# Mutating a nanobody against a putative quinol monooxygenase

The target is a putative quinol monooxygenase from Solirubrobacterales.

Target sequence: MTPSAQVVVTAIVNVKPEARDEALAALTTGIEGTHGEEGCIAYALHEDTNQPARFVIVEKWATQAALEAHGQADHLKAMFAVVGPLLTEPPTIVFTQPLPVGDEDKSTI

Starting nanobody, numbered sequentially rather than by an antibody scheme: QVQLVESGGGLVQAGGSLTLSCVASGRNRYFLQMGWFRQAPGKEREFVAAIDFVFGRTNYADSVKGRFTISRDDAKNTVYLQMNSLKPEETAVYYCAAAYGFSGSSSESDYDYWGQGTQVTVSS

Here is the predicted structure of the unmutated complex.
Amino acid sequence: MTPSAQVVVTAIVNVKPEARDEALAALTTGIEGTHGEEGCIAYALHEDTNQPARFVIVEKWATQAALEAHGQADHLKAMFAVVGPLLTEPPTIVFTQPLPVGDEDKSTI
Amino acid sequence: QVQLVESGGGLVQAGGSLTLSCVASGRNRYFLQMGWFRQAPGKEREFVAAIDFVFGRTNYADSVKGRFTISRDDAKNTVYLQMNSLKPEETAVYYCAAAYGFSGSSSESDYDYWGQGTQVTVSS
């Protein structure tokens, strides 16, 4: 059996400041759906403390396949249908693998 | 107010090549996938190729694999379809489509924005 590597994703979503609350509502709904997906270990919304409406989502998926299924989910499409027009720049989405260095308890999330 | 504008269509002899381009413009142009569909006279619109910008995955209809290549120029919000070894049955109006999803979908219901189309005519 090929080991399935967990995938950690960081996504940055920049929204017009005047549309922050509209975007947050749509993100909230999409995230609630995402938390129900098989293989979603974490999907956590954050906001830049220095730039309102700059959202950061930190994600952890059990397998690459789970992440790919997430990309086809109806709630994600619905979320981006609302958020897409509100963007000020392209989303930044970074797919990572852990590089466990230093203290084991502090080197993975 | 997103606009997709195709260009590069025209008349070409069978076996020839064309490059289509599609430029996305307007405020909310930050799509995560784009694709090409085509419609021949009297037929349903059919999938040709798609590219998603998150995974870099491409998807092609079986009838065009190995002959067509979809690519993106991130700096210019432009998607290209390089069509080689064209056949007369590939005469059609070619449409650019875009969506904020990123599955590389071959389903036209997954695309929210459509261009006006560009005619490609392949003569025998």
């Amino acid at each position: 059996m090929t080991p399935s590597a967990q995938v950690v994703v960081t996504a940055i979503v920049n929204v017009k400041p005047e549309a922050r609350d509209e975007a947050l509502a749509a993100l909230t709904t999409g995230i609630e759906g995402t938390h129900g997906e098989e293989g979603c270990i974490a999907y956590a919304l954050h906001e830049d403390t220095n730039q309102p409406a700059r959202f950061v989502i930190v994600e952890k998926w059990a397998t690459q396949a789970a992440l790919e299924a997430h990309g086809q989910a109806d709630h994600l499409k619905a979320m981006f249908a609302v958020v897409g027009p509100l963007l000020t720049e392209p989303p930044t989405i970074v797919f990572t693998q852990p590089l466990p260095v230093g203290d084991e308890d502090k080197s993975t999330i | 107010q997103v606009q997709l504008v195709e260009s590069g269509g025209g008349l070409v002899q069978a076996g020839g090549s064309l490059t289509l381009s599609c430029v996305a413009s307007g405020r909310n142009r930050y799509f995560l996938q784009m694709g090409w569909f085509r419609q021949a006279p009297g037929k349903e619109r059919e999938f040709v190729a798609a590219i998603d910008f998150v995974f870099g995955r491409t998807n092609y209809a079986d009838s065009v694999k190995g002959r067509f290549t979809i690519s993106r120029d991130d700096a210019k919000n432009t998607v290209y379809l390089q069509m080689n070894s064209l056949k007369p049955e590939e005469t059609a109006v070619y449409y650019c489509a875009a969506a904020y999803g990123f599955s590389g979908s071959s389903s036209e219901s997954d695309y929210d924005y459509w261009g006006q189309g560009t005619q490609v005519t392949v003569s025998s």

Every structure and binding outcome here is a model's prediction, not a measurement.

## Round 1: L32I and Y100V

If we introduce L32I and Y100V, does binding go down?

Prediction: Yes, it drops.

In the starting nanobody, L32 in CDR1 and Y100 in CDR3 both rest against the target's helical F80, and Y100 also reaches G84. The variant has no reliable modelled pose, so its contacts are unknown. Both replacements branch close to the backbone and may fit poorly, but their effects can't be separated. The starting design remains the current lead.

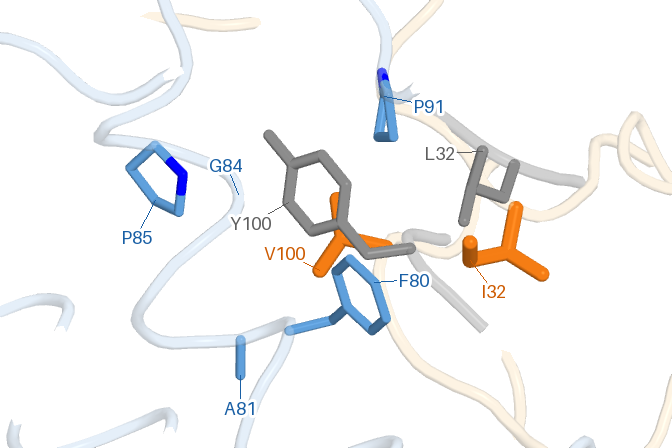
L32I and Y100V overlaid on the earlier pose near target F80, G84 and P91, with old side chains gray, new ones orange and target residues blue. Each close-up shows one of several predicted models, with close polar atoms joined by dashes; a bond that most other predictions lack is treated as absent in the text.

## Round 2: N28I and Y100L

Does the N28I and Y100L variant lose or gain affinity relative to the current lead?

Prediction: It gains affinity.

In CDR1, I28 keeps asparagine's contact with the target's P85, now with a nonpolar side chain that suits a proline ring. L100 trades tyrosine's partners, target F80 and G84, for K77 and A81, while the binder's F102 picks up target L67. Either mutation could be responsible, and both carry forward.

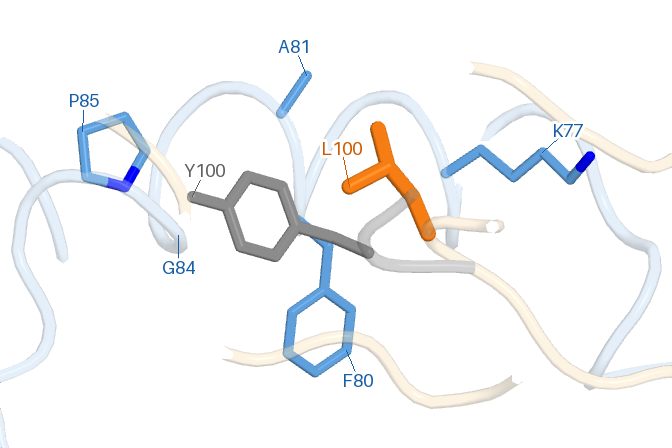
Y100L beside target K77, F80, A81 and G84.

## Round 3: Y30F and M34Y

Is the variant with Y30F and M34Y better, worse or tied?

Prediction: Better.

In CDR1, F30 lies against the target loop at L87, E89 and P90, as tyrosine did, but gives up P91. Position 34 has no lasting target contact as either methionine or tyrosine. The contacts don't explain the gain or say which mutation supplies it. Both join the current lead.

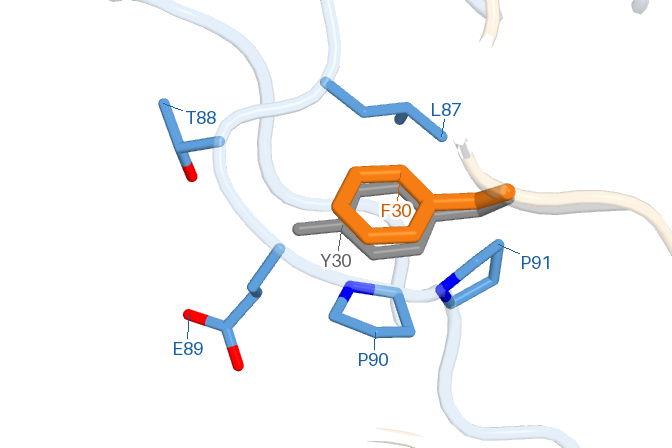
Y30F beside the target loop from L87 to P91.

## Round 4: D110S

Does D110S gain or lose affinity for the target?

Prediction: It gains affinity.

D110 in CDR3 only grazes the target's Q72 and K77, whereas S110 makes a backbone hydrogen bond to K77. Elsewhere in CDR3, S103 gains contact with target E68, and D112 with K77. A small, neutral residue may let the loop settle closer to the helices. D110S is kept.

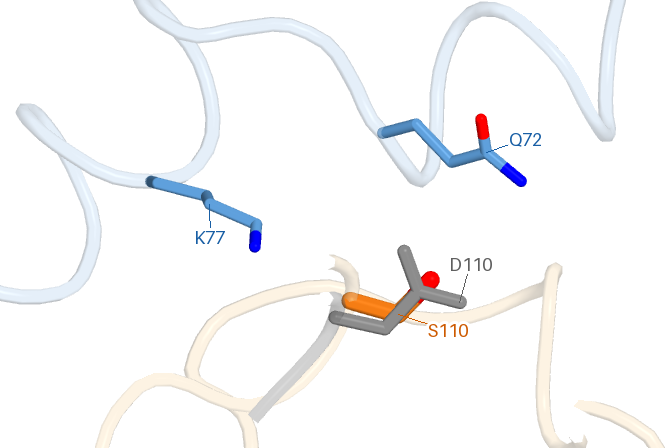
D110S with target Q72 and K77.

## Round 5: S103D

What verdict does S103D get for binding the target?

Prediction: Unfavourable; binding goes down.

S103 in CDR3 sits against the target's E68. Aspartate lies against Q72 instead, plausibly because its negative charge is repelled by the glutamate. The binder's L32 gains contact with target I93, but serine stays.

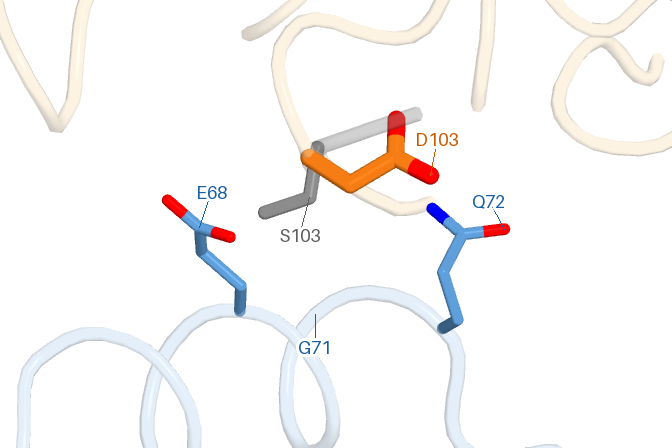
S103D near target E68, G71 and Q72.

## Round 6: F55R

Which way does affinity move with F55R?

Prediction: Nowhere; it stays about level.

F55 in CDR2 nestles against the target's L67, E68 and F95, while arginine finds no steady partner. Other contacts rearrange: the binder's F53 picks up target I93 and F95, V54 loses I93, and F30 exchanges L87 and E89 for P91. The new F53 contacts may make up for the missing ring. The current lead keeps F55.

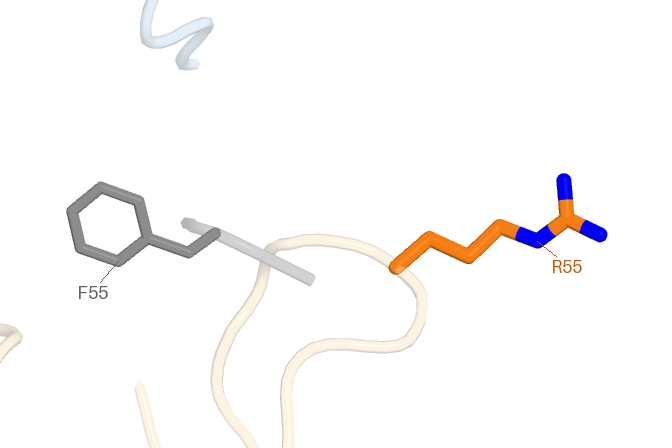
F55R with the old binder overlaid on the new pose and no target residue near enough to draw.

## Round 7: V54M and D112Y

Does binding fall if we make V54M and D112Y?

Prediction: Yes, it drops sharply.

In the current lead, V54 in CDR2 touches I93 on the target's strand, and D112 in CDR3 forms a salt bridge with target K77. The variant can't be placed with confidence. Tyrosine cannot supply that charge pair, and the longer methionine may crowd the strand, but neither is tested alone. Both are discarded.

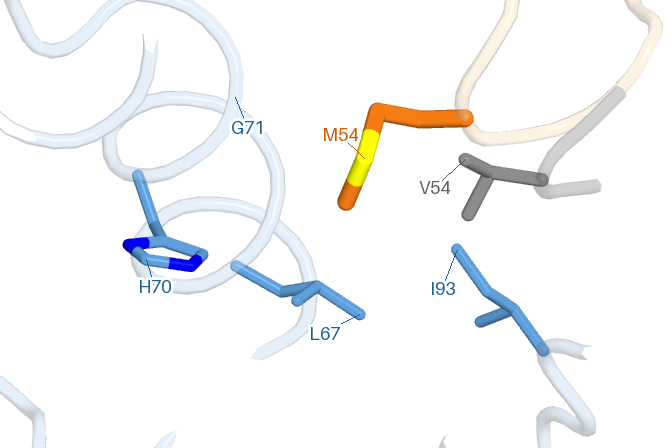
V54M near target L67, H70, G71 and I93.

## Round 8: I28D

Relative to the current lead, does I28D lose or gain affinity?

Prediction: Neither, to any clear degree.

I28 in CDR1 leans on the target's A81 and P85, while aspartate merely brushes G84 and P85. Giving up that nonpolar contact has little apparent cost, which suggests a forgiving position at the edge of the interface. I28 stays.

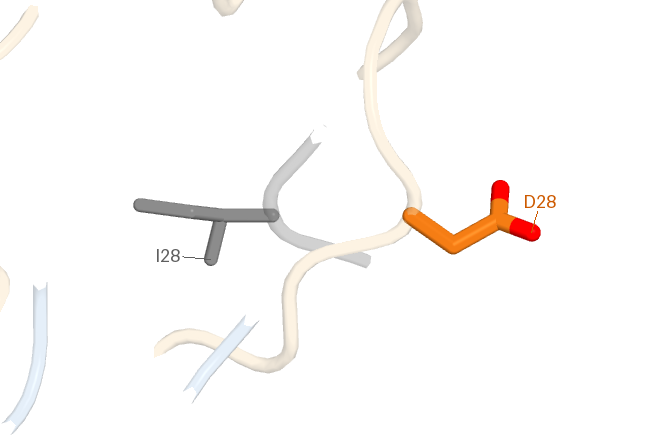
I28D with the old binder overlaid on the new pose and no target residue within drawing range.

## Round 9: F30Y and L100G

Better, worse or a tie: where do F30Y and L100G land?

Prediction: A tie.

Y30 keeps phenylalanine's contacts with target L87, E89 and P90 and adds T88. Glycine gives up leucine's hold on target K77, F80 and A81, leaving just a glancing touch on F80. Meanwhile, the binder's I28 and F31 move onto F80, and I28 also reaches G84, so CDR1 may be covering for the missing leucine. Neither mutation is kept.

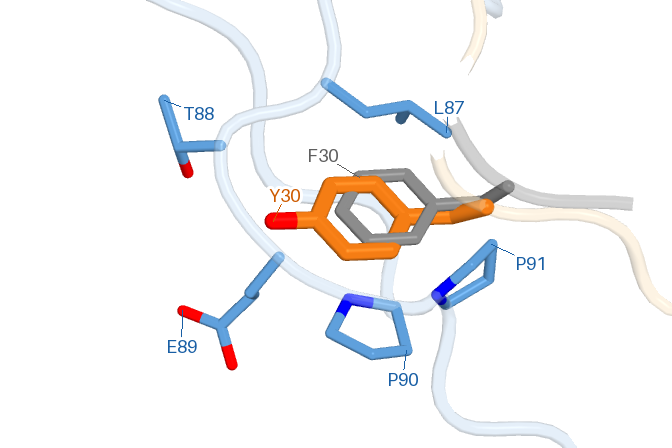
F30Y along target L87, T88, E89, P90 and P91.

## Round 10: L32T and S109R

Do L32T and S109R together gain or lose affinity?

Prediction: They lose a great deal.

The binder's L32 contacts target F80, but the shorter, more polar threonine has no stable partner. In CDR3, S109 skims target K77, whereas arginine, which shares lysine's charge, makes no lasting contact. The binder's F31 gains target F80, L87 and P91, but I28 loses P85 and D112 no longer nestles against K77.

Both variants that replace L32 fare poorly, hinting that leucine matters, though each carries another mutation. The current lead stands.

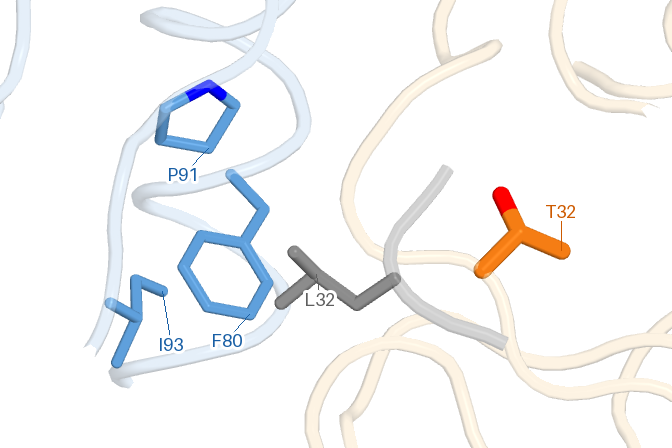
L32T near target F80, P91 and I93.

## Round 11: I28L and R29G

What is the verdict on I28L with R29G?

Prediction: Unfavourable; binding goes down.

In CDR1, L28 touches target G84 and P85, where isoleucine touched A81 and P85. R29 has no steady contact, and glycine only grazes G84. The binder's F30 gains target F80 and P91 but loses E89. Since position 28 tolerates aspartate, a glycine-loosened loop is a plausible cause, though this pair can't establish it. Neither carries forward.

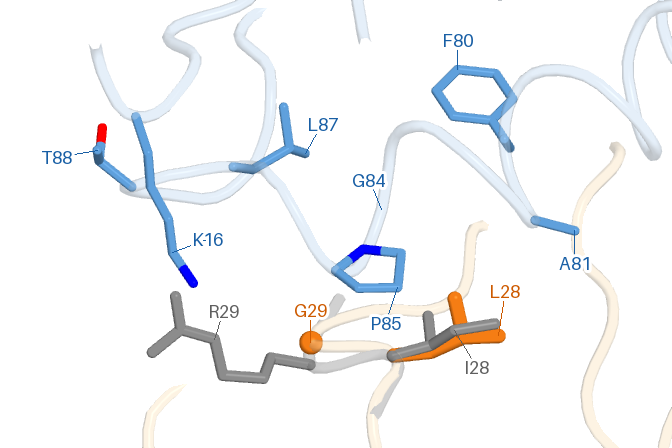
I28L and R29G near target F80, A81, G84 and P85.

## Round 12: G56N

In which direction does G56N move affinity?

Prediction: Upward.

Position 56 in CDR2 makes no sustained target contact as glycine or asparagine. Elsewhere, the binder's I28 gains target G84 and L32 gains I93, while D112 loses its close packing against K77 but keeps the salt bridge. The contacts offer no direct explanation; asparagine may steady the turn next to F55. G56N joins the current lead.

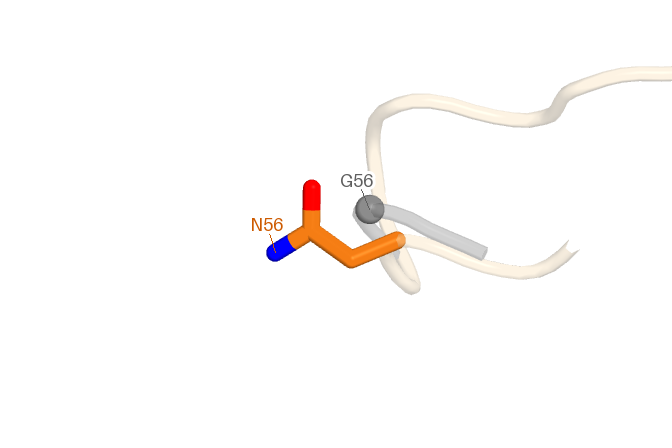
G56N, with no target residue close enough to draw.

## Round 13: F55R alongside N56

If we introduce F55R now that N56 is in place, does binding go down?

Prediction: Yes, it drops.

The binder's F55 now spans target Q64, L67, E68 and F95, and arginine retains only F95. Among other shifts, binder V54 gains target F95, but I28 loses G84, F30 loses E89 and L32 loses I93. The F53 contacts gained in round 6 aren't gained here, which may be why the same mutation now has a cost. F55 stays.

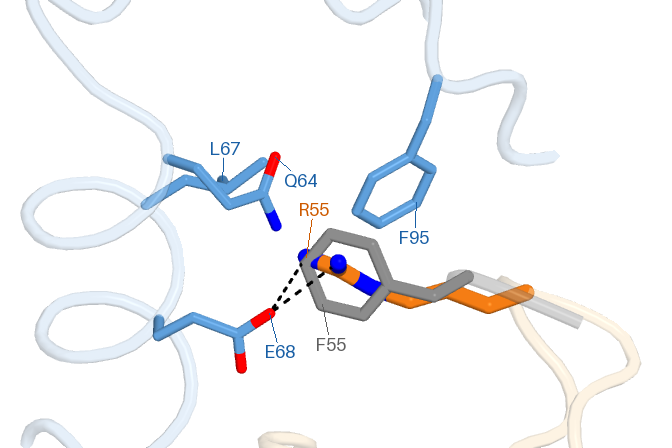
F55R with target Q64, L67, E68 and F95.

## Round 14: S107R

Does the S107R variant lose or gain affinity against the current lead?

Prediction: Neither gain nor loss.

S107 in CDR3 has no regular target partner, and arginine just brushes the target's Q72. The binder's S103 loses its hydrogen bond to the backbone of target E68, and S110 loses its bond to Q72. The level outcome suggests those bonds aren't essential. S107R is left out.

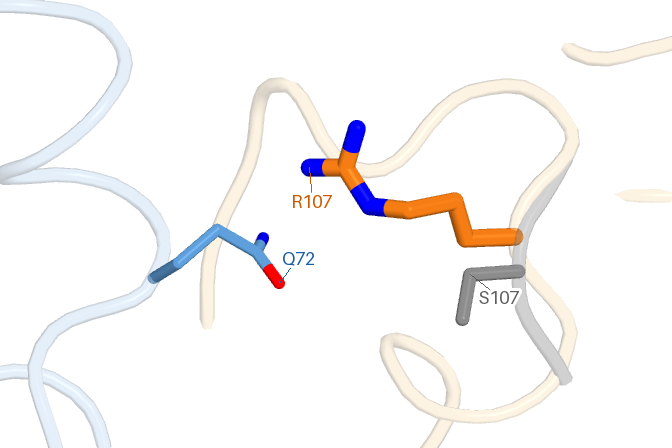
S107R near target Q72.

## Round 15: F30Y and F55R

Should the F30Y and F55R variant be tagged better, worse or tied?

Prediction: Worse.

Y30 touches the same target residues as F30: L87, E89 and P90. R55 gives up target L67 and E68 and only skims Q64 and F95. In CDR3, F102 loses target H70 and S103 loses its hydrogen bond to E68. F55R alone already hurts this lead, making it the likelier cause. Neither mutation is kept.

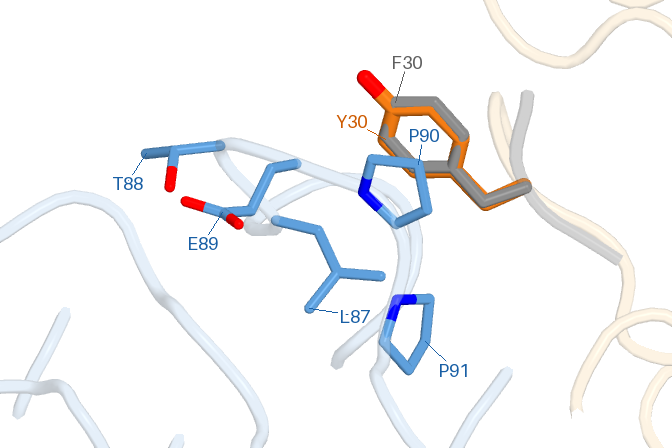
F30Y against target residues L87 through P91.

## Round 16: F55R and A99S

Does pairing F55R with A99S gain or lose affinity?

Prediction: It loses affinity.

R55 again keeps only target F95, dropping Q64, L67 and E68. In CDR3, A99 has no steady contact and serine lightly touches target K77. The binder's L32, F53 and V54 gain contacts, but I28 loses target G84 and P85, and F30 loses E89. F55R could account for the decline, so the effect of A99S is unclear. The current lead is unchanged.

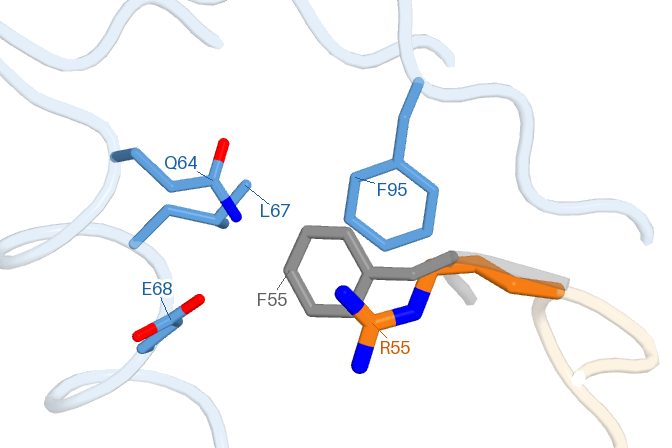
F55R beside target Q64, L67, E68 and F95.

## The final design

The best design is the one from round 12, carrying N28I, Y30F, M34Y, G56N, Y100L and D110S. It is predicted to bind far better than the start, with a confidently modelled interface.

Final sequence: QVQLVESGGGLVQAGGSLTLSCVASGRIRFFLQYGWFRQAPGKEREFVAAIDFVFNRTNYADSVKGRFTISRDDAKNTVYLQMNSLKPEETAVYYCAAALGFSGSSSESSYDYWGQGTQVTVSS

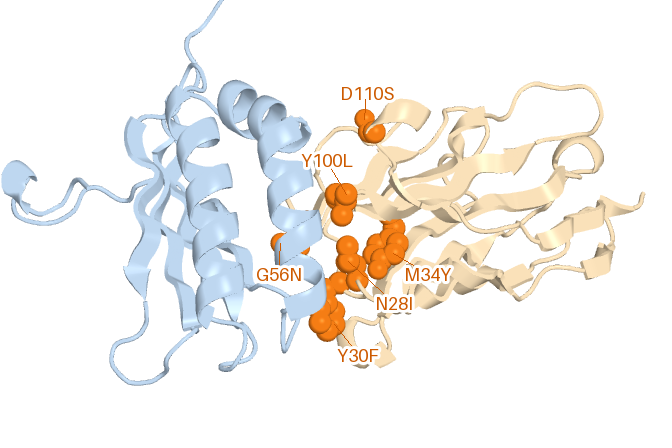
The final complex, with the target pale blue, the binder pale orange and side chains that differ from the start as orange spheres.

## What this target wants from a binder

The predictions favor nonpolar side chains across the target's helices, loop and strand. Binder position 30 suits an aromatic ring against target L87, E89 and P90, and both phenylalanine and tyrosine make those contacts. With N56 present, position 55 prefers phenylalanine to arginine against target Q64, L67, E68 and F95. The binder's L32 and V54 cover target I93, while F102, never mutated, lies against L67, H70, G71 and L76. I28 and L100 cover the helix from target K77 to P85, though both positions appear forgiving.

The modelled polar contacts pair binder R57 with target E68 and binder D112 with target K77. Serine is favored over aspartate at binder positions 103 and 110, and asparagine over glycine at 56.

The predictions argue against a negative charge at 103, beside target E68, and against arginine at 55 in the final design. They also advise caution in replacing the binder's R29, L32, V54, S109 or D112, although that evidence comes only from paired mutations.